Q: The target is a GntR domain protein from Campylobacterales, with this sequence: MINLQKVHMLPAREQVASMLRSSILSGGIAPGQSITLDSVGEQVGMSRTPVREAFQILAAEGLLELRQNRCAIVKGISVEAIKDHYEMRILLETEALKRACERMNEETLKAIKKVNEQGRRAKENGDTEAYNLANQAFHMTIWEAADSEKLKYFLSLLWNGLSMNRLVTAQEYATISFGDHEKIIEQLEKKEYEGACETMRQHIIYSMNSTLKNYKDA

The starting minibinder is: MPKFPKPSDDFAELLAIVFSFDPERKAILEPYLNGEVSLAEFRRRLREYKLQTGQYNNDLQGLVDER

This is the structural model for those sequences.
């Protein structure tokens, strides 16, 4: 059995908070569901103290509502938080694309097209996992081309800070998302850079609306 | 020579791009790309890393299986 301990381990309260946050955001613990210090402690193998501290952390984040009797009600991520996430993506990703366009060259355009072609093949093969990876790579290739360490850092934080897997029906939105990527590439090829930025903006708005729809239906 | 099946060249390239933004994720990825660990073990290491470091599931389009 290989021991995979890392140099930087979080305090117990933070580890519990991370586990619960991941489960709440993935839908493993549904909004409206009740959880207790004892039930969570038993599942994660920890005493009440770090679990109680984790509940307080998650309540401050708006994911839990603390109740009496060592209990909390799952609230999940708010509609306002989802909107804020995507609105920040709009601001930062359209700026990244704008900067990438100011530095556009054949090598960069080729890299973006290559990732898109990999996504096209994944979609045709029904390979949802490969398509989702190609979609991420499409955006990240553009972020890299923006040539800004600060933009890369903040976009990475945004991208790492929210999971919508449960809230998105991959196949329906894969078809529409791919069409937007194709349009952006066409605009980049024609040097219609302001149009490409507007298409990216609408693309992210569509993703927000799809996520909000699936979140409300969950 | 490799102990486990490796991802296809296309999939490996996508993973390399996506995982390049975090040195720790990149280090977790490389043994899988080289066939030194299975896909299941790669996923387990990545899940453990995300939980231990307090990262949210950050794949809006669903890279990592958390179920």
């Amino acid at each position: 059995m290989i021991n995979l301990q890392k140099v930087h381990m979080l305090p117990a309260r933070e580890q519990v908070a991370s586990m619960l946050r991941s489960s709440i955001l993935s839908g493993g613990i549904a909004p409206g569901q009740s959880i207790t210090l004892d039930s969570v402690g038993e599942q994660v193998g920890m005493s009440r103290t770090p679990v109680r501290e984790a509940f307080q952390i998650l309540a401050a984040e708006g994911l839990l509502e603390l109740r009496q009797n060592r209990c909390a009600i799952v609230k999940g991520i708010s509609v306002e938080a989802i909107k804020d996430h995507y609105e920040m993506r709009i601001l930062l990703e359209t700026e990244a694309l704008k900067r990438a366009c100011e530095r556009m060259n054949e090598e960069t355009l080729k890299a973006i097209k290559k990732v898109n072609e990999q996504g096209r093949r994944a979609k045709e093969n029904g390979d949802t996992e490969a398509y989702n990876l190609a979609n991420q790579a499409f955006h990240m290739t553009i972020w890299e081309a923006a040539d800004s360490e600060k933009l890369k850092y903040f976009l990475s934080l945004l991208w790492n800070g929210l999971s919508m897997n449960r809230l998105v029906t991959a196949q329906e939105y894969a078809t529409i998302s791919f069409g937007d990527h194709e349009k952006i590439i066409e605009q980049l090829e024609k040097k219609e850079y302001e149009g490409a930025c507007e298409t990216m903006r609408q693309h992210i708005i569509y993703s927000m609306n799809s996520t909000l729809k699936n979140y409300k239906d969950a | 020579m490799p102990k486990f099946p490796k991802p296809s060249d296309d999939f490996a390239e996508l993973l390399a791009i996506v995982f390049s933004f975090d040195p720790e994720r990149k280090a977790i990825l490389e043994p899988y790309l080289n066939g030194e660990v299975s896909l299941a073990e790669f996923r387990r290491r990545l899940r453990e890393y995300k939980l231990q470091t307090g990262q949210y599931n950050n794949d809006l389009q669903g890279l990592v299986d958390e179920r």

A: All structures and binding changes here are computed by a predictive model rather than measured.

Q: What does Q52D/N58P/V64L do to the starting design?

A: Predicted affinity is essentially unchanged. Binder positions 52, in helix 3, and 64, in helix 4, have no lasting contact with the target before or after. Binder Asn58 grazes target Gly161 and Leu162, while proline grazes only Leu162. The binder shifts and its Tyr56 stops resting against target Arg21, apparently at little cost. The starting design remains the current lead.

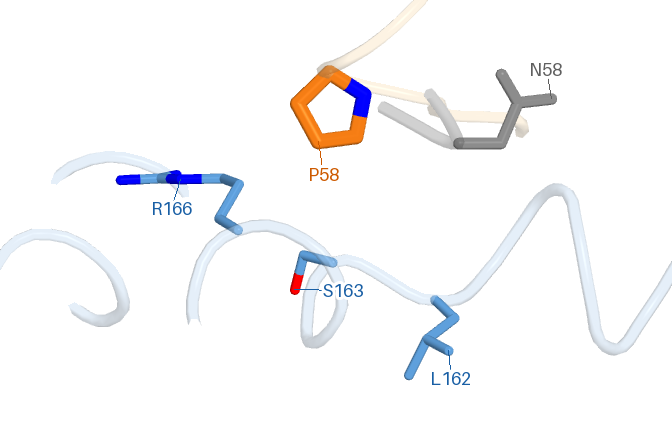
N58P near target Leu162, Ser163 and Arg166, with the old binder overlaid on the new pose, the old side chain gray, the new one orange and target residues blue. The close-ups each come from a single predicted structure, whose polar contacts are dashed; the description keeps to bonds found in a majority of the models.

Q: How about L14Y/R45K/L63V?

A: The predicted loss is large, and the mutant cannot be placed reliably on the target. In the current lead, Leu14 of helix 1 nestles against target Gln118, Leu133 and Ala134, whereas binder Arg45 makes no regular contact and Leu63 only brushes target Glu129. A tyrosine too bulky for the leucine's site is a plausible cause, though the edits are not separated.

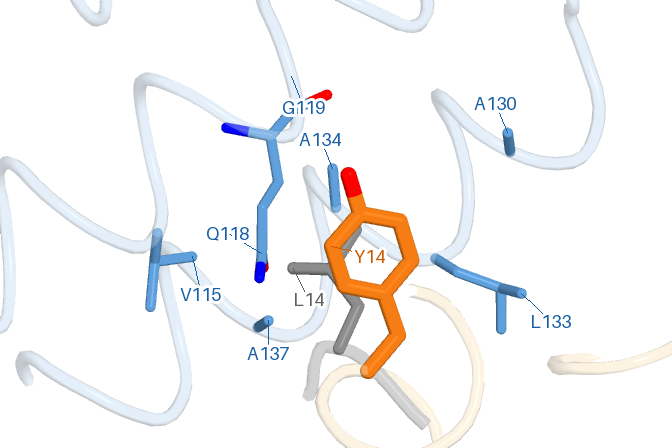
L14Y among target residues including Gln118, Ala130, Leu133 and Ala134.

Q: What happens with D10T/V18M/R43N?

A: The modelled interaction gets much weaker, with no dependable bound arrangement. Binder Asp10 and Arg43 form salt bridges with target Arg121 and Glu129 respectively, which neutral replacements cannot do. Binder Val18 lies against target Leu133, Gln136, Ala137 and Met140, where a longer methionine may fit poorly. Any of these could contribute.

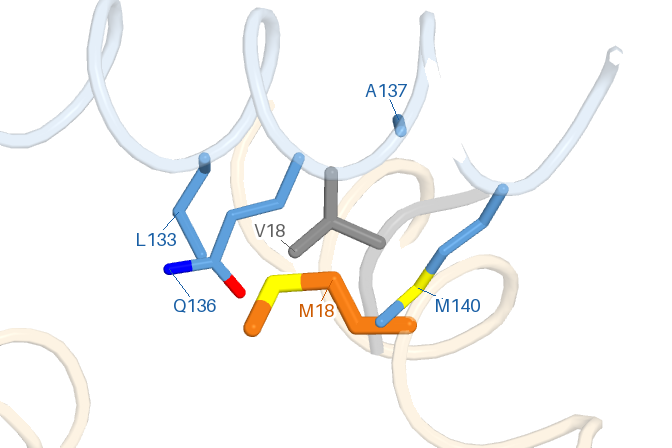
V18M beside target Leu133, Gln136, Ala137 and Met140.

Q: And K50R/N58D/Q61E?

A: The predicted effect is about neutral, so the current lead stays. Binder Arg50 picks up faint contact with target Ser18 and Ser22. Binder position 58 trades a light touch on target Gly161 and Leu162 for one on Ser163 and Arg166, and position 61 stops skimming target Trp159 and Asn165. The pose moves, and binder Glu13 loses its hydrogen bond to target Gln118, but the edited residues only exchange marginal contacts.

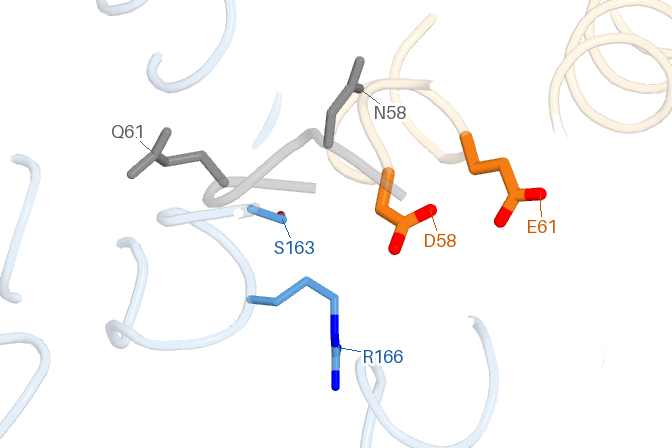
N58D/Q61E near target Ser163 and Arg166, with the old binder overlaid on the new pose.

Q: What does Y56Q do alone?

A: Predicted affinity holds about level, and the edit is not kept. Binder Tyr56, in the loop before helix 4, hydrogen-bonds to target Arg21 and leans on both Arg21 and Leu25. In a shifted pose, glutamine retains only the packing against Arg21, suggesting that the ring adds little in this setting.

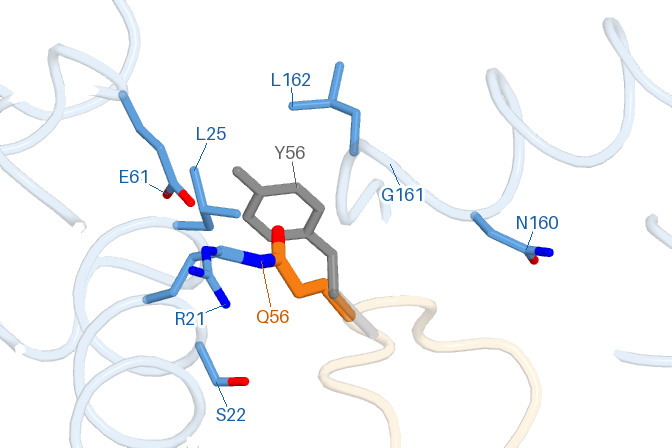
Y56Q with target residues including Arg21, Ser22, Leu25 and Asn160.

Q: How does G62I fare?

A: Predicted affinity increases, and this mutant becomes the current lead. Binder Gly62, in helix 4, has no persistent contact, while isoleucine just reaches target Glu129 and the binder repositions. So light a contact hardly explains the result. Replacing a flexible glycine may steady the helix or favor the new placement.

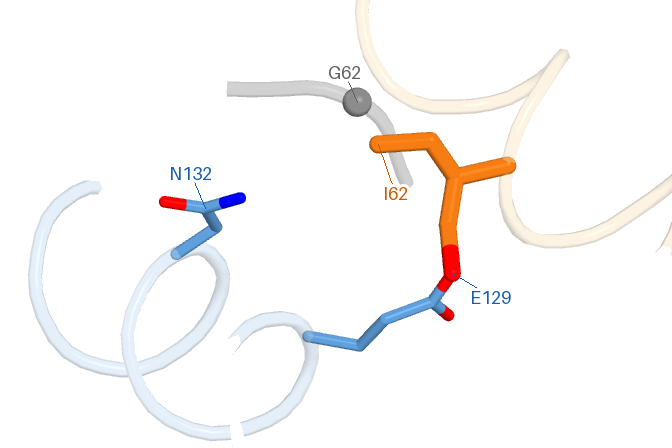
G62I near target Glu129 and Asn132, with the old binder overlaid on the new pose.

Q: What about L39K/Y56Q/D59A on that background?

A: The modelled interaction gets stronger, and all three edits carry forward. Binder Leu39, in helix 3, has no stable contact, but lysine forms a salt bridge with target Glu129. Binder Tyr56 by now only grazes target Asn160. Glutamine there hydrogen-bonds to target Ser22, fits against Leu25, Gly161 and Leu162, and pairs backbone to backbone with Asn160. Binder Ala59 sits against target Gln136, where aspartate merely brushes target Asn165.

The pose shifts too. Binder Phe11 meets target Glu129, and binder Arg25 and Asn57 gain hydrogen bonds to target Asn160 and Gln136 respectively, while binder Val18 leaves target Met140. Since Y56Q alone is neutral in the starting design, its value may depend on its surroundings.

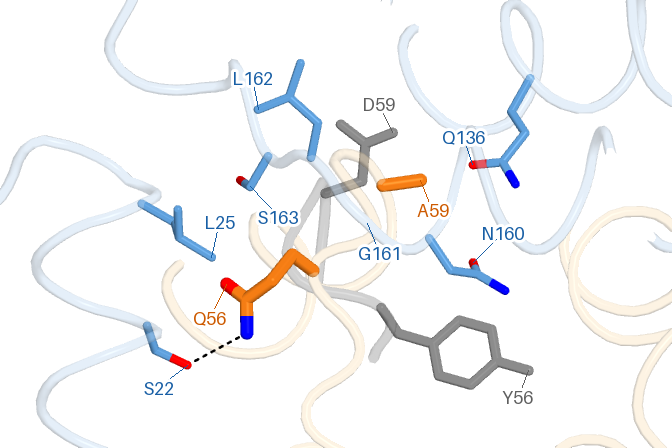
Y56Q/D59A near target Ser22, Leu25, Gln136 and Asn160 through Ser163, with the old binder overlaid on the new pose.

Q: What comes of L14Y/I17A/L51M?

A: Predicted affinity decreases sharply, and no trustworthy pose emerges. In the current lead, Leu14 is surrounded by target Gln118, Ala130, Leu133 and Ala134, and binder Ile17 covers target Ala137. Binder Leu51 touches target Met19 and hydrogen-bonds through its backbone to target Ser18. Both mutants containing L14Y fare alike, which hints at crowding, but neither isolates that edit.

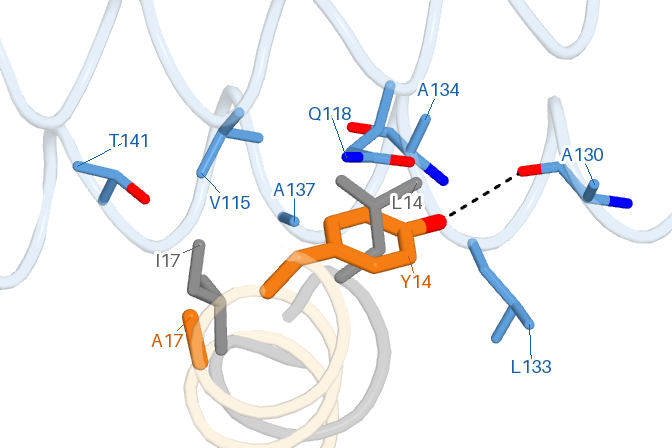
L14Y/I17A with target residues including Gln118, Leu133, Ala134 and Ala137.

Q: And D22N/Q55N/N58T?

A: This brings a predicted gain and becomes the current lead. Binder position 22 stays off the interface, and position 55 rests on target Asn160 either way. Binder Asn58 hydrogen-bonds to target Asn132 and the backbone of Asn165. Threonine instead bonds to the backbone of target Met164 and packs with Met164, Asn165 and Tyr173. Its hydroxyl and methyl may suit this partly polar, partly greasy patch, although the credit cannot be assigned to one edit. New hydrogen bonds also link the binder's Gly54 backbone to target Ser18, and binder Asn57 to the target's Trp159 backbone.

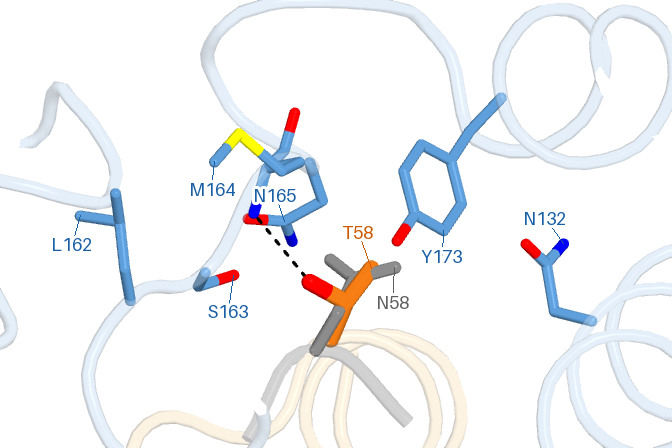
N58T with target residues including Asn132, Met164, Asn165 and Tyr173.

Q: What is the effect of T58P/Q61E/I62P?

A: The predicted effect is strongly negative. Binder Pro58 keeps only target Asn165, giving up Tyr173 and the hydrogen bond to Met164. Binder Ile62 now spans target Glu129, Asn132, Asn165 and Ala170, but proline reaches only the first two. Binder Glu61 swaps packing on target Asn165 for a salt bridge with Arg166, while binder Leu51 and Gln56 lose contacts. Proline has no backbone amide hydrogen, so two of them may also distort helix 4.

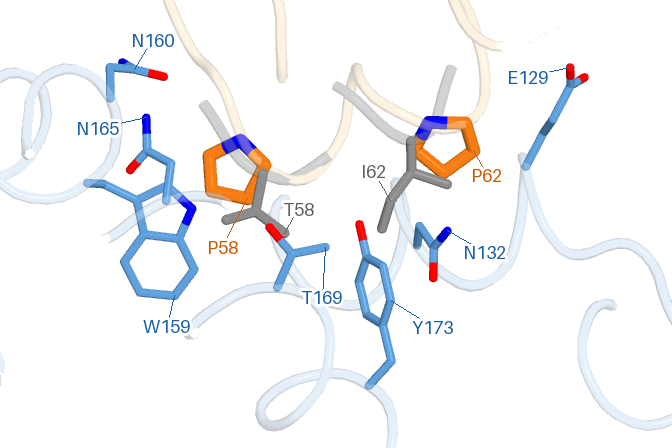
T58P/I62P with target residues including Glu129, Asn132, Asn165 and Tyr173.

Q: How about Q52R?

A: There is no appreciable predicted change, and the current lead stands. Binder Gln52 skims target Leu10, and arginine skims target Ser18, as befits a peripheral position. The backbone hydrogen bond from binder Gly54 to target Ser18 disappears without evident penalty.

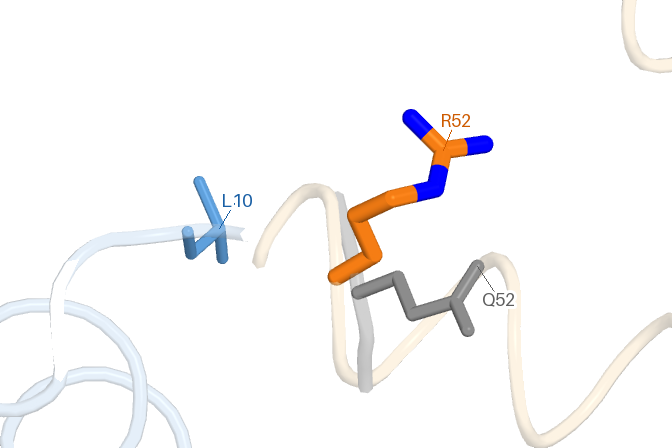
Q52R beside target Leu10.

Q: What does Q56N do?

A: The modelled interaction stays about as strong, so glutamine is retained. The shorter asparagine no longer reaches target Leu25, but preserves the packing on Gly161 and Leu162 and the backbone pairing with Asn160 and Ser163. Binder Leu51 and Gly54 both lose their bonds to target Ser18. The grip on the target's Asn160 to Ser163 stretch therefore seems to matter more than those outlying contacts.

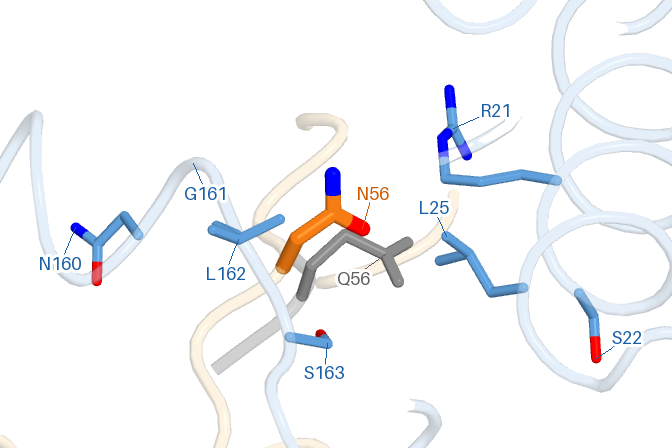
Q56N with target residues including Leu25 and Asn160 through Ser163.

Q: And N57D?

A: A large predicted loss follows. Binder Asn57, in the same loop, hydrogen-bonds to target Gln136, Asn160 and the backbone of Trp159. Aspartate still touches Asn160 but makes none of those bonds. It is nearly the same shape, yet charged and unable to donate a side-chain hydrogen bond, which probably explains the difference. Binder Thr58 finds new bonds to target Trp159 and Asn160, while binder Leu51, Gly54 and Asn55 lose contacts.

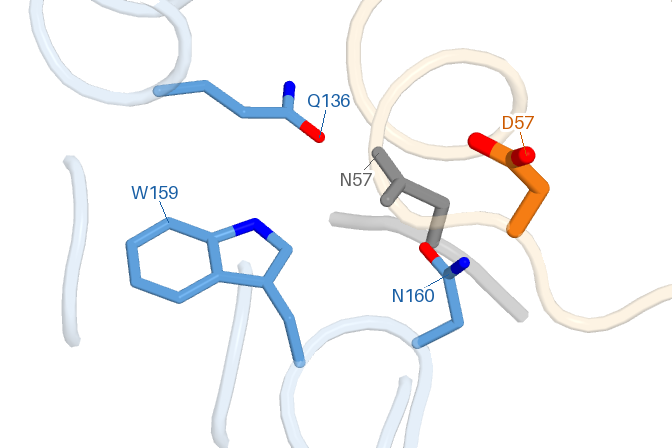
N57D beside target Gln136, Trp159 and Asn160.

Q: How does R43F/Q52A/Q56Y compare with the current lead?

A: Its modelled interaction is far weaker. Phenylalanine at binder position 43 reduces the salt bridge with target Glu129 to a glancing contact, and binder Ala52 remains peripheral. Binder Tyr56 loses the backbone pairing and only brushes target Arg21, Trp159 and Asn160. Its neighbors Asn57 and Thr58 lose hydrogen bonds to the target backbone as well. Both the missing charge and the disturbed loop could be responsible.

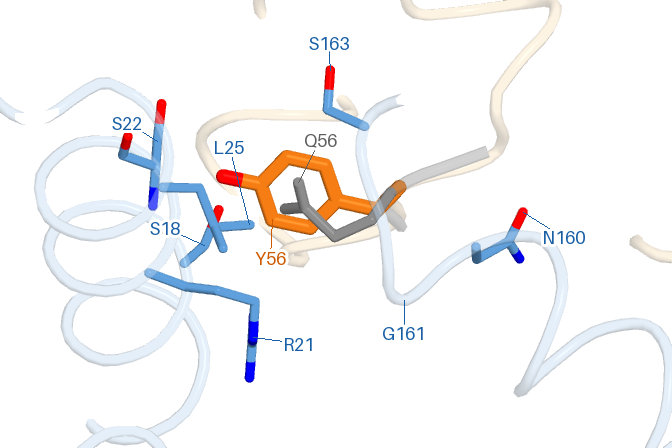
Q56Y with target residues including Arg21, Leu25, Asn160 and Ser163.

Q: What about Q56Y by itself?

A: Predicted affinity decreases greatly. Tyrosine keeps the backbone bond with target Asn160 and contact with Leu162, but loses Ser163, Gly161 and Leu25. Binder Asn57 no longer packs against target Asn160, and binder Thr58 loses its bond to target Met164. Tyrosine and glutamine are interchangeable in the starting design, so the ring seems to become a liability once the loop lies closely along the target.

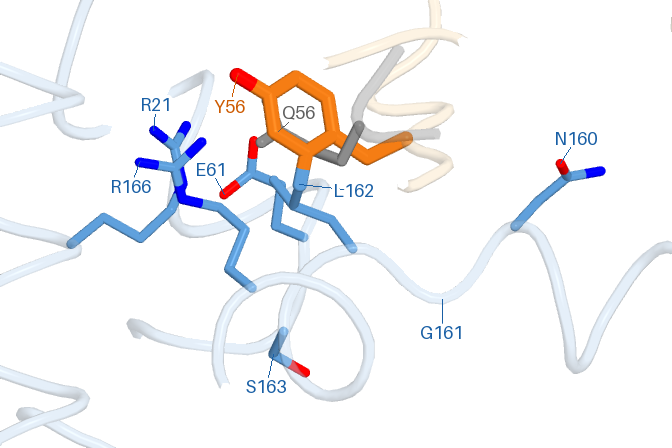
Q56Y with target residues including Arg21 and Asn160 through Ser163.

Q: And E13D/Q56Y/T58V?

A: Here the predicted loss is large. Binder Asp13 preserves glutamate's salt bridge with target Lys114 and hydrogen bond to Gln118. Binder Tyr56, however, rests only on target Ser22, and binder Val58, lacking threonine's hydroxyl, holds only target Asn165. The bonds to target Ser18 go, as does binder Leu63's contact with target Leu133. Q56Y alone is enough for a loss in this range, so the cost of the others is unclear.

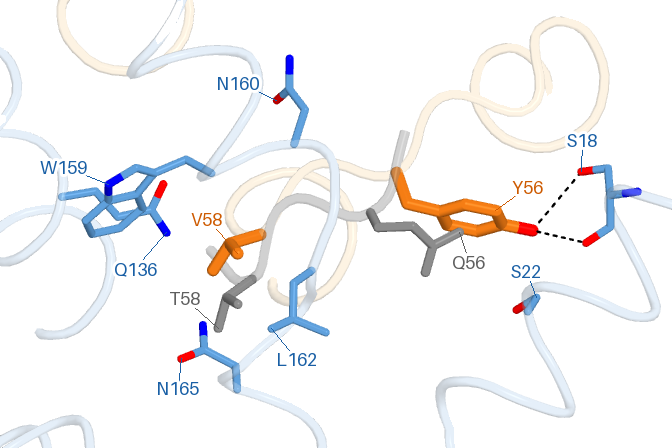
Q56Y/T58V with target residues including Ser22, Asn160, Leu162 and Asn165.

Q: What happens with I17F?

A: The predicted effect is negative. Binder Ile17, in helix 1, contacts target Ala137, and phenylalanine extends to Met140 and Thr141 too. Binder Leu51 loses its bond to target Ser18, but that also happens harmlessly with Q56N. The contacts do not explain this result, and touching more of the target evidently need not mean a better fit.

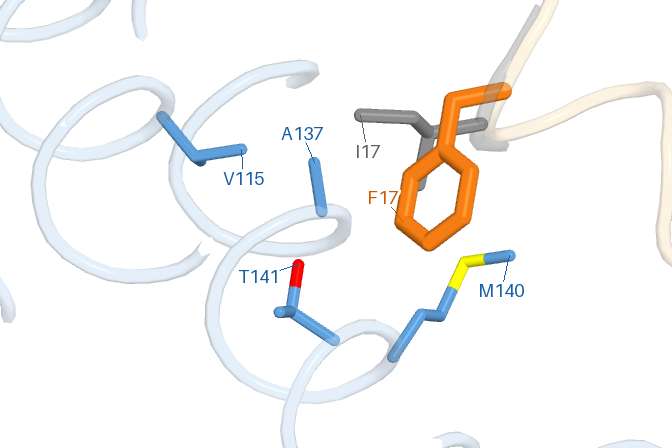
I17F near target Val115, Ala137, Met140 and Thr141.

Q: What does G54D do?

A: The modelled interaction gets much weaker. Binder Gly54 bonds through its backbone to target Ser18, whereas aspartate has no consistent contact. The pose shifts, separating binder Asn55 from target Asn160 and binder Gln56 from target Leu25, though binder Val18 regains target Met140. Because other mutants shed the Ser18 bond without harm, a likelier reason is that the loop needs a backbone shape that glycine adopts easily.

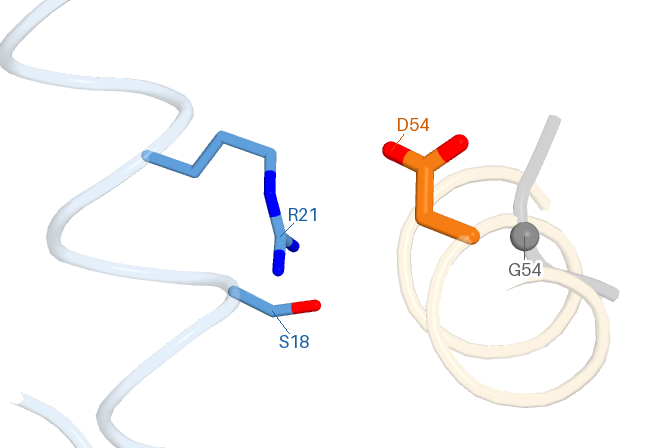
G54D near target Ser18 and Arg21, with the old binder overlaid on the new pose.

Q: Which design is best overall?

A: It is the current lead, carrying D22N/L39K/Q55N/Y56Q/N58T/D59A/G62I, with a large predicted gain over the start and a confidently modelled interface. Its sequence is: MPKFPKPSDDFAELLAIVFSFNPERKAILEPYLNGEVSKAEFRRRLREYKLQTGNQNTALQILVDER

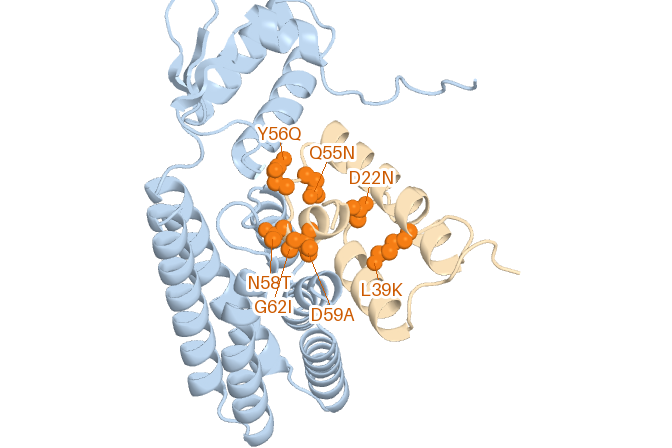
The whole final complex, with the target pale blue, the binder pale orange and side chains that differ from the start as orange spheres.

Q: What does this target want from a binder?

A: The predictions favor a hydrophobic face, made of binder Phe11, Leu14, Leu15, Ile17, Val18 and Phe21, along the target helix bearing Leu133, Ala137 and Met140. Aliphatic side chains look preferable at binder position 17 and probably 14. Complementary charges border this face, with acidic binder residues 10 and 13 meeting target Arg121 and Lys114, and basic residues 39 and 43 meeting target Glu129, although no mutant tests these singly.

They also favor a binder loop fitted closely to target Trp159 through Asn165, with glycine at 54, glutamine or asparagine at 56, and a hydrogen-bond-donating asparagine at 57. In binder helix 4, isoleucine is preferred to glycine at 62, and a hydroxyl-bearing Thr58 and small Ala59 belong to favorable combinations. The things to avoid are aspartate at 54 or 57, tyrosine at 56 once the loop is seated, and phenylalanine at 17. Less certainly, the predictions also disfavor tyrosine at 14, paired prolines in helix 4 and removal of the salt bridges.